The target is a DUF6794 domain-containing protein from Paenibacillus hunanensis.

Target sequence: MEKEKIVIDSLNELIDYILEHDLDEATKEKLREMDNTIGLHFSLGMYIRNHYELSDQIRVPNLLLEFKISWIKDEVERSGGNYKDALDSYEFWYPILTLDDEISDHITKKIWKKVRTE

Starting minibinder: LLKQIEKTKKKIKKVEKKREKKQRKQFGDPSPGNLAIIIDYLQKTKDPDVMEFIRLTIRLERLRRKLFKLQN

The two are predicted to dock like this:
């Protein structure tokens, strides 16, 4: 893809930027009605993947680290286990074929949760 | 334990490839102005490719949780 993507090398800053610049009120209302985010992969998720750099380790190294931390924290909260051990041992990143999908889906979930608590 | 981890990683890769094939179908060109319309369409659609993508996504999430538990 030759199109220039927006680079924001912080997970929270990226989420806040998308909330401020990319979501109109109709979209926020639709998000508030949703019980889950599975269907957002082709809508908000695709938009995020097309317009933001999510996976270039040179351009967004902190975003990628923060994604790992955020994902593992969420999963420990859901499933139990030891957070420190999970950070040291989890090999999720090796199959990077779909890394953009996983990061955008995670961001979409965070945005959905924020919109619901506004 | 190692045998189960490798089996789960193989299943994840197979499901990822199947899901990627279904993702190739274009469902519009998302923009800030049309996101609500696309979301509404996708919530109501009975398109078999969209429904199968959703089923594969759910399976993938379960497998990734299983892998997380096996590694921790």
């Amino acid at each position: 893809m030759e199109k220039e993507k927006i680079v924001i090398d912080s997970l929270n800053e990226l989420i806040d930027y998308i909330l401020e610049h990319d979501l109109d009120e109709a979209t926020k209302e639709k998000l508030r009605e949703m019980d889950n985010t599975i269907g957002l992969h082709f809508s908000l998720g695709m938009y995020i993947r097309n317009h933001y750099e999510l996976s270039d380790q040179i351009r967004v190294p902190n975003l990628l680290l923060e994604f790992k931390i955020s994902w593992i924290k969420d999963e420990v909260e859901r499933s139990g286990g030891n957070y420190k051990d999970a950070l040291d041992s989890y090999e999720f990143w090796y199959p990077i074929l779909t890394l953009d999908d996983e990061i955008s889906d995670h961001i979409t979930k965070k945005i959905w949760k924020k919109v619901r608590t506004e | 334990l190692l045998k189960q981890i490798e089996k789960t990683k193989k299943k994840i890769k197979k499901v990822e490839k199947k899901r990627e094939k279904k993702q190739r179908k274009q469902f519009g060109d998302p923009s800030p102005g049309n996101l609500a319309i696309i979301i509404d369409y996708l919530q109501k659609t009975k398109d078999p490719d969209v429904m199968e993508f959703i089923r594969l996504t759910i399976r993938l999430e379960r497998l990734r949780r299983k892998l997380f538990k096996l590694q921790n």

Every structure and binding effect described here is computed, not measured.

We begin with p.Asn72Ser, at the binder's C-terminus, where asparagine rests on target Ala86 and hydrogen-bonds to its backbone. The mutation is predicted to be tolerated without gain, so the starting design remains the running best. Serine finds no lasting partner, suggesting that this hydrogen bond contributes little.

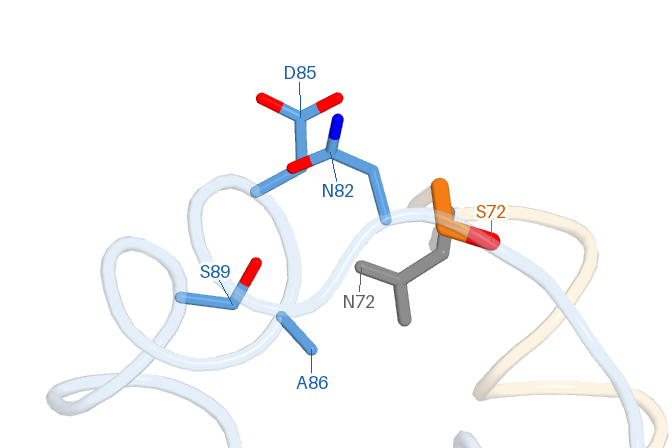
Here is p.Asn72Ser, with the old side chain gray, the new one orange, and target Asn82, Asp85, Ala86 and Ser89 blue. In every panel, a dashed line is a polar contact in that particular model; the text goes by what most predictions agree on, which may be fewer bonds.

Next, p.Asp29Glu lengthens a loop residue that has no steady hold on the target. This is expected to help, and we keep it. Glutamate only grazes target Asn50, but binder Arg24 gains a salt bridge to target Asp101, so the benefit may be indirect.

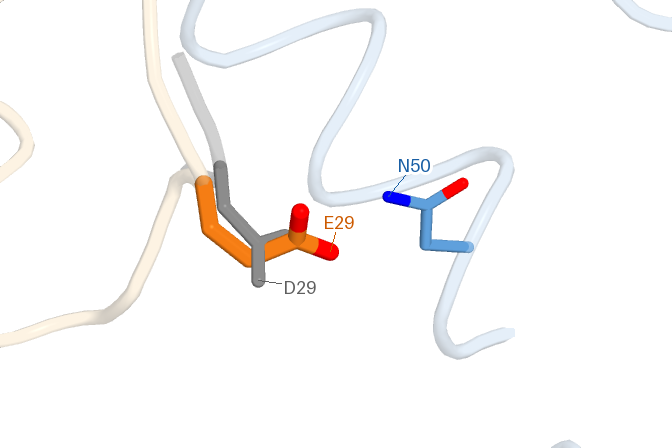
We see p.Asp29Glu beside target Asn50.

Now we pair p.Phe27Leu, in helix 1, with p.Phe68Trp, in helix 3. The first phenylalanine lies against target Phe42, the second against target Glu75, Val76, Ala86 and Tyr90. The variant scores far below the running best. Leucine loses contact, and tryptophan merely brushes target Trp93. Lost packing is the likely cause, though we cannot apportion blame.

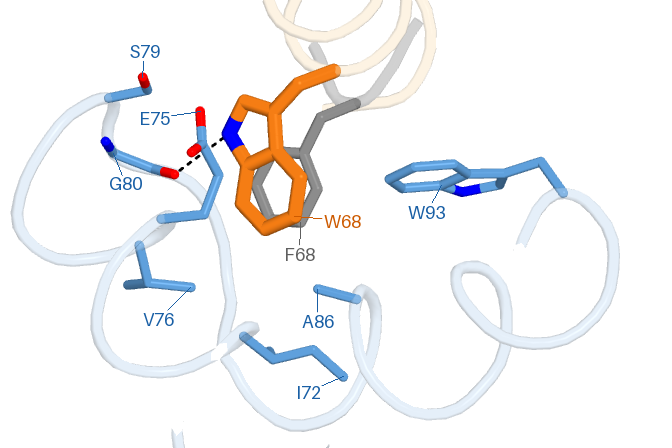
Target Glu75, Val76, Ala86 and Trp93 surround p.Phe68Trp.

With p.Gln23Arg, we replace a helix 1 residue that hydrogen-bonds to target His41 and Asp101. The variant ranks lower. Arginine pairs with Asp101, but binder Arg24 loses that same partner, and the new positive charge sits near target Arg49, where repulsion may be costly.

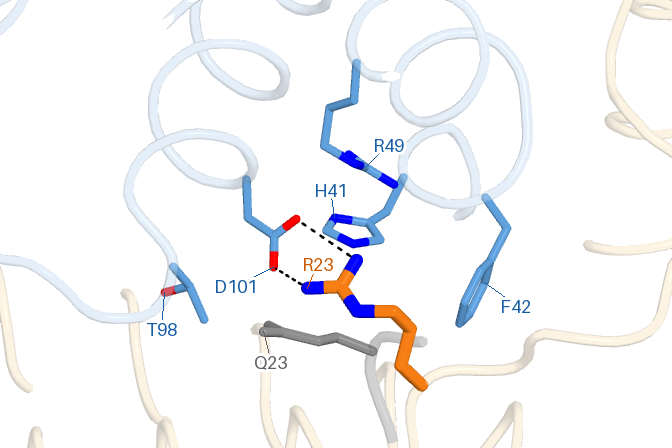
This shows p.Gln23Arg with target His41, Arg49 and Asp101.

Consider p.Pro30Lys with p.Arg65Leu. The loop proline nestles against target Ser43, Met46 and Tyr47, while the helix 3 arginine forms a salt bridge with target Glu75 and touches target Arg78. The pair is predicted to be severely damaging. No reliable bound arrangement emerges, so contacts cannot tell us why.

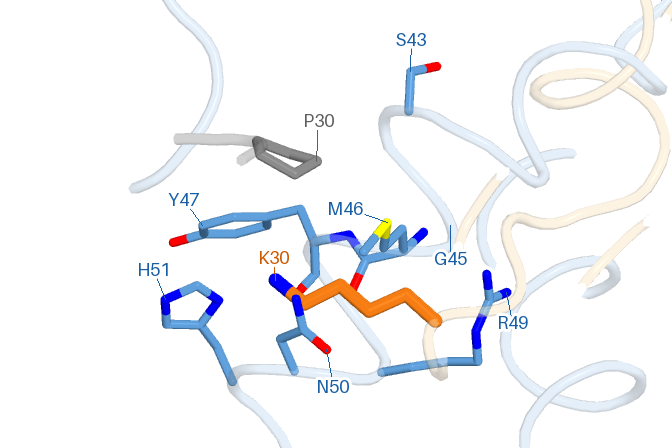
Laid onto the earlier design's pose, p.Pro30Lys appears near target Ser43, Met46 and Tyr47.

In helix 2, p.Gln43Lys changes a glutamine that hardly reaches target Lys30 and Met34. It ranks higher and joins the running best. Lysine forms a salt bridge with target Glu33, and turning a marginal contact into a definite one plausibly explains the gain.

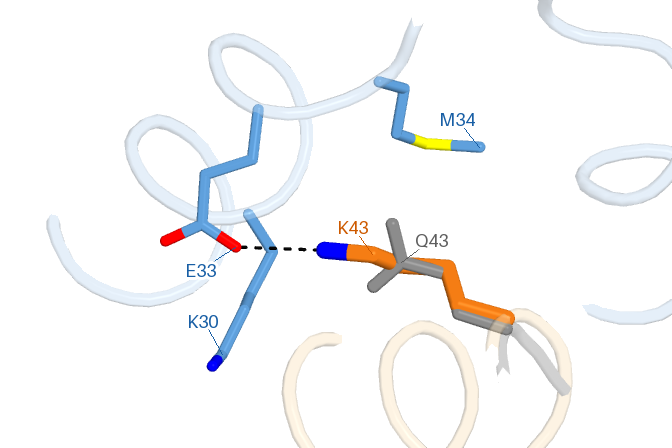
Here p.Gln43Lys faces target Lys30, Glu33 and Met34.

Near the end of helix 3, p.Gln71Leu replaces a glutamine that skims target Ser89 and Phe92. This is expected to hurt. Leucine settles against both residues and target Trp93, which looks chemically reasonable, so the contacts leave the result unexplained.

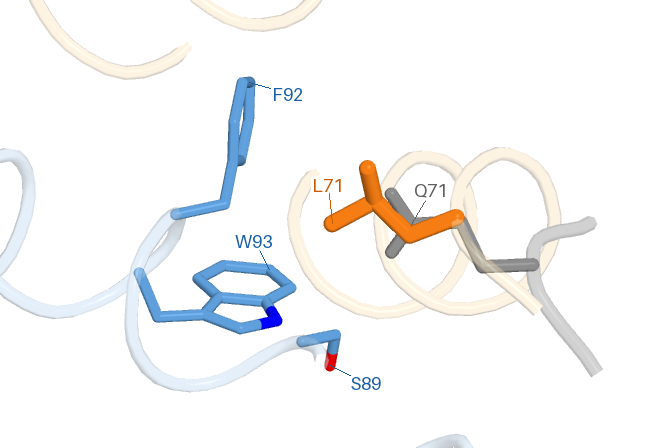
Target Ser89, Phe92 and Trp93 frame p.Gln71Leu.

The same p.Gln71Leu now comes with p.Thr57Lys, at a helix 3 threonine that touches target Ile38. Together they are predicted to stabilize the complex, and both are carried forward. Lys57 makes a salt bridge to target Asp105, while Leu71 meets target Phe92 and Trp93. Since leucine alone ranks lower, the lysine probably supplies the benefit, by itself or through the combination.

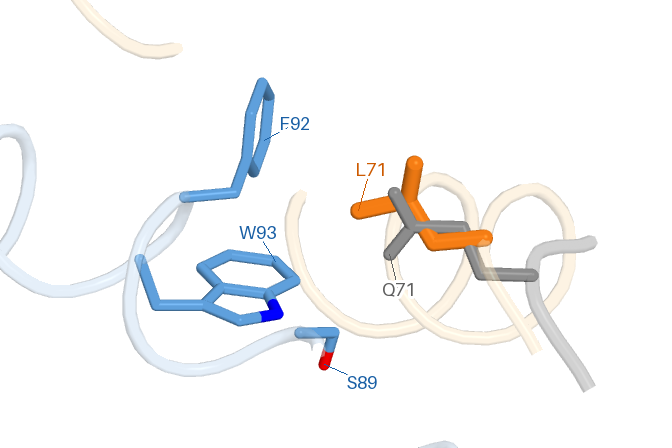
The double variant's p.Gln71Leu is drawn with target Ser89, Phe92 and Trp93.

Then come p.Lys13Ile and p.Asn72Gln. The helix 1 lysine pairs with target Asp101, and the asparagine hydrogen-bonds to the backbone of target Ala86. This variant scores above the running best and replaces it. Ile13 lightly touches target Thr98, and Gln72 stays on Ala86 without the hydrogen bond. Binder Lys57 gains a salt bridge to target Glu102, which may contribute, but neither mutation can be credited alone.

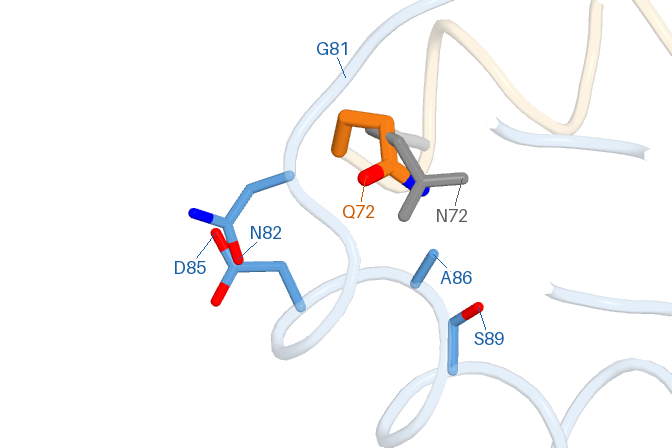
We see p.Asn72Gln near target Asp85, Ala86 and Ser89.

Take p.Lys9Tyr with p.Pro30Lys. In helix 1, Lys9 hydrogen-bonds to the backbone of target Ile96, while the proline lies on target Met46 and Tyr47. The combination is predicted to destabilize the complex. Tyrosine contacts target Pro95 and Thr98, and Lys30 makes a backbone hydrogen bond with target His51. Both variants lacking Pro30 fare poorly, hinting that its packing and rigidity matter, although it is never changed alone.

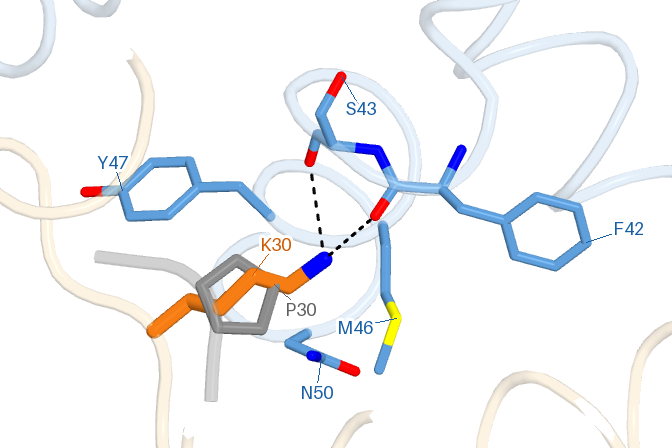
This shows p.Pro30Lys with target Met46, Tyr47 and Asn50.

In helix 2, p.Ala36Gly removes a methyl group resting on target Ala26. The variant ranks about level and is not kept. Glycine has only glancing contact with target Thr27 and Lys30, so the methyl seems dispensable.

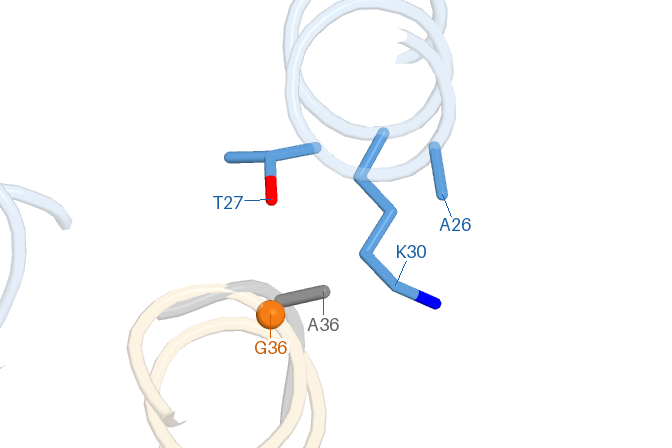
Target Ala26, Thr27 and Lys30 appear around p.Ala36Gly.

Two aromatic rings arrive with p.Gln23Phe and p.Ile54Tyr. The glutamine now touches target Phe42 and hydrogen-bonds to its backbone, while the helix 3 isoleucine sits on target Ile38. The pair is expected to hurt. Both rings keep those neighbors, with Phe23 giving up the hydrogen bond and Tyr54 adding one to the backbone of target Gly39. Extra bulk at either site may disturb the fit.

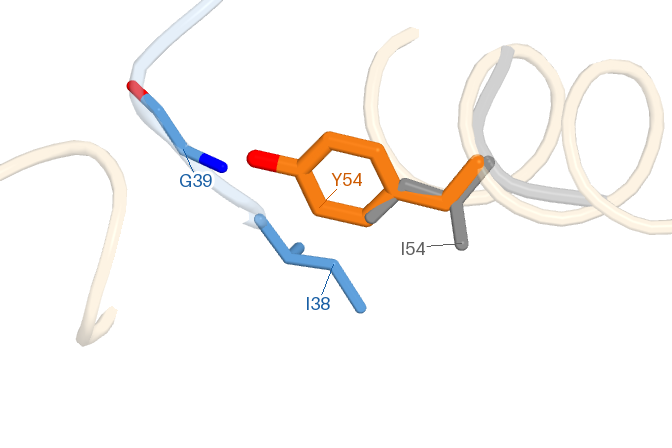
Here is p.Ile54Tyr beside target Ile38 and Gly39.

What about p.Gln23Ala, which trims that same glutamine lying on target Phe42? It is predicted to be tolerated, leaving the running best unchanged. Alanine makes no persistent contact, so the glutamine's interactions appear optional, and arginine's earlier penalty more likely reflects added charge or size.

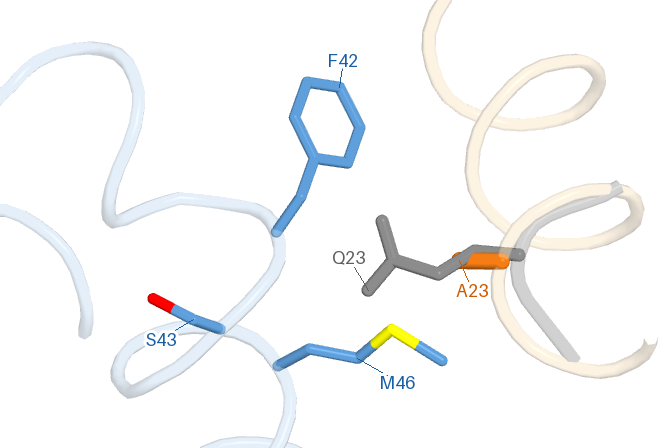
We see p.Gln23Ala with target Phe42, Ser43 and Met46.

Next are p.Leu42Ile in helix 2 and p.Phe53Ile in helix 3. Binder Leu42 touches target Phe42 and Ser43, and binder Phe53 touches target His41 and Phe42. This variant scores below the running best. Ile42 meets target Gly39 and Phe42, while Ile53 retains only Phe42. The lost aromatic surface could be responsible, as could placing two beta-branched residues in helices.

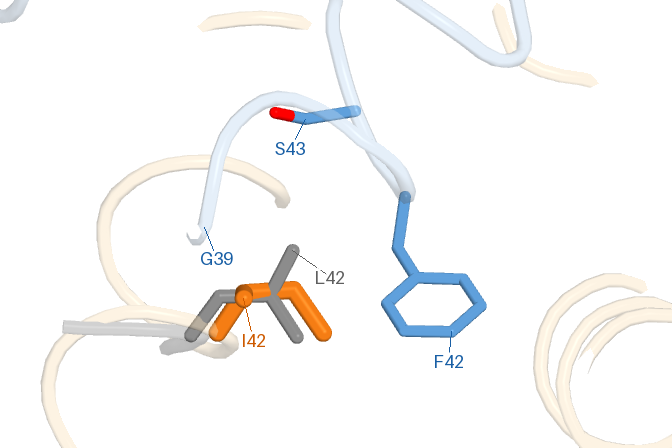
Target Gly39, Phe42 and Ser43 frame p.Leu42Ile.

On its own, p.Leu42Val shortens that leucine beside target Phe42 and Ser43. The ranking hardly moves, and we retain leucine. Valine contacts target Gly39 instead. Beta branching thus seems acceptable here, which points suspicion toward p.Phe53Ile in the previous pair without proving it.

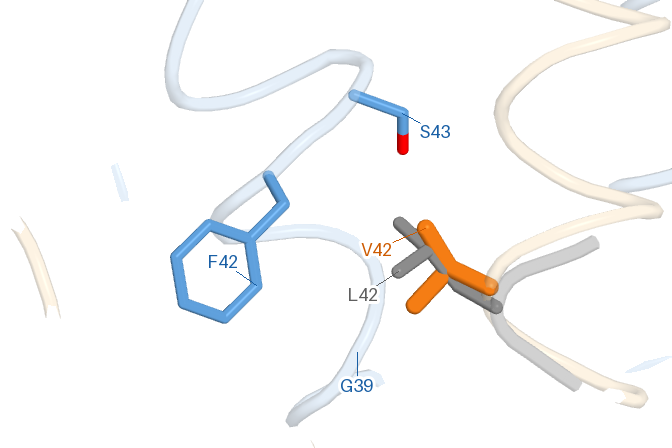
This shows p.Leu42Val with target Gly39, Phe42 and Ser43.

With p.Arg65Asp, we reverse the charge of a residue lying against target Arg78. The predicted effect is neutral, so arginine stays. Aspartate forms a salt bridge with Arg78 but sits near target Glu75. With both charges nearby, attraction and repulsion probably offset each other.

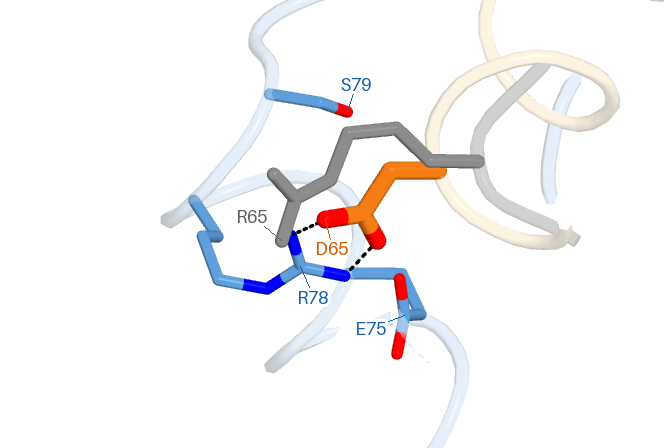
Here p.Arg65Asp faces target Glu75, Arg78 and Ser79.

Back in helix 2, p.Lys43Asn replaces the lysine paired with target Glu33. It scores about level with the running best and is not adopted. Asparagine leans on target Met34, and binder Asp40 no longer sits near the like-charged Glu33, which may compensate for the missing salt bridge.

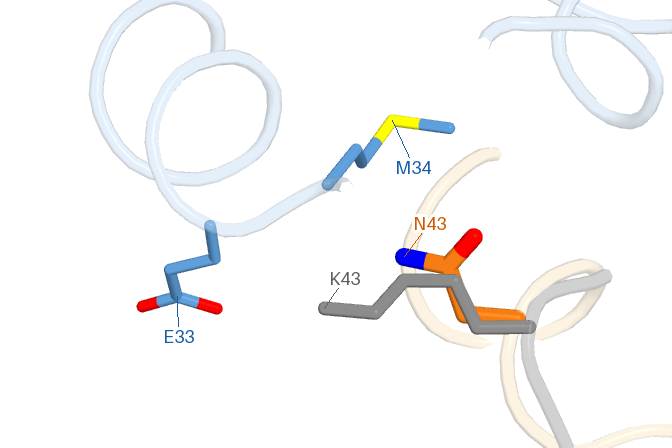
We see p.Lys43Asn beside target Glu33 and Met34.

Now p.Leu2Ile accompanies p.Leu42Met. In helix 1, Leu2 scarcely reaches target Ile96, while binder Leu42 rests on target Phe42 and Ser43. The pair is predicted to be tolerated, with no gain to carry forward. Ile2 has no steady contact, and methionine lies against target Gly39 and Phe42, again suggesting room for different hydrophobic shapes.

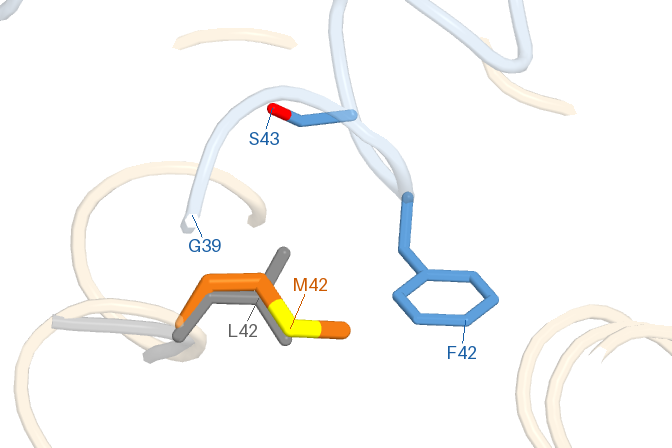
Target Gly39, Phe42 and Ser43 surround p.Leu42Met.

The overall best design carries p.Lys13Ile, p.Asp29Glu, p.Gln43Lys, p.Thr57Lys, p.Gln71Leu and p.Asn72Gln. It ranks far higher than the start, and its interface is predicted with confidence.

Final sequence: LLKQIEKTKKKIIKVEKKREKKQRKQFGEPSPGNLAIIIDYLKKTKDPDVMEFIRLKIRLERLRRKLFKLLQ

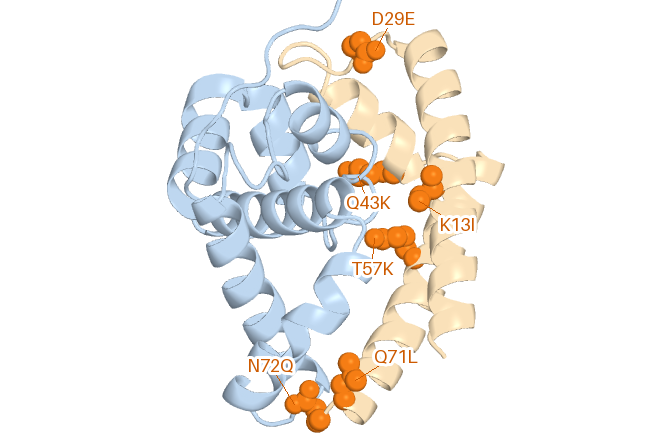
The whole final complex shows the target in pale blue, the binder in pale orange, and side chains that differ from the start as orange spheres.

So what does this target want? The predictions favor hydrophobic packing in two regions. In one, binder Pro30 lies on target Met46 and Tyr47, while binder Leu35, Ile39, Leu42, Phe53 and Ile54 cover the target stretch from Ile38 to Leu44. In the other, binder Phe68 fits among target Val76, Ala86 and Trp93, with binder Leu67 and Leu71 also on Trp93. Keeping proline at 30 and phenylalanine at 27, 53 and 68 looks prudent, though that evidence comes from paired mutations.

Around this packing, the predictions favor positive side chains facing the target's acids: binder Lys57 toward target Glu102 and Asp105, and binder Arg64 toward Glu102. They also favor glutamate at binder position 29, and lysine or asparagine at 43. Binder positions 36, 42 and 72 allow some variety, and 65 accepts either charge. They argue against arginine at binder position 23, near target Arg49, and against assuming that more hydrophobic contact is always an improvement, as leucine alone at 71 illustrates.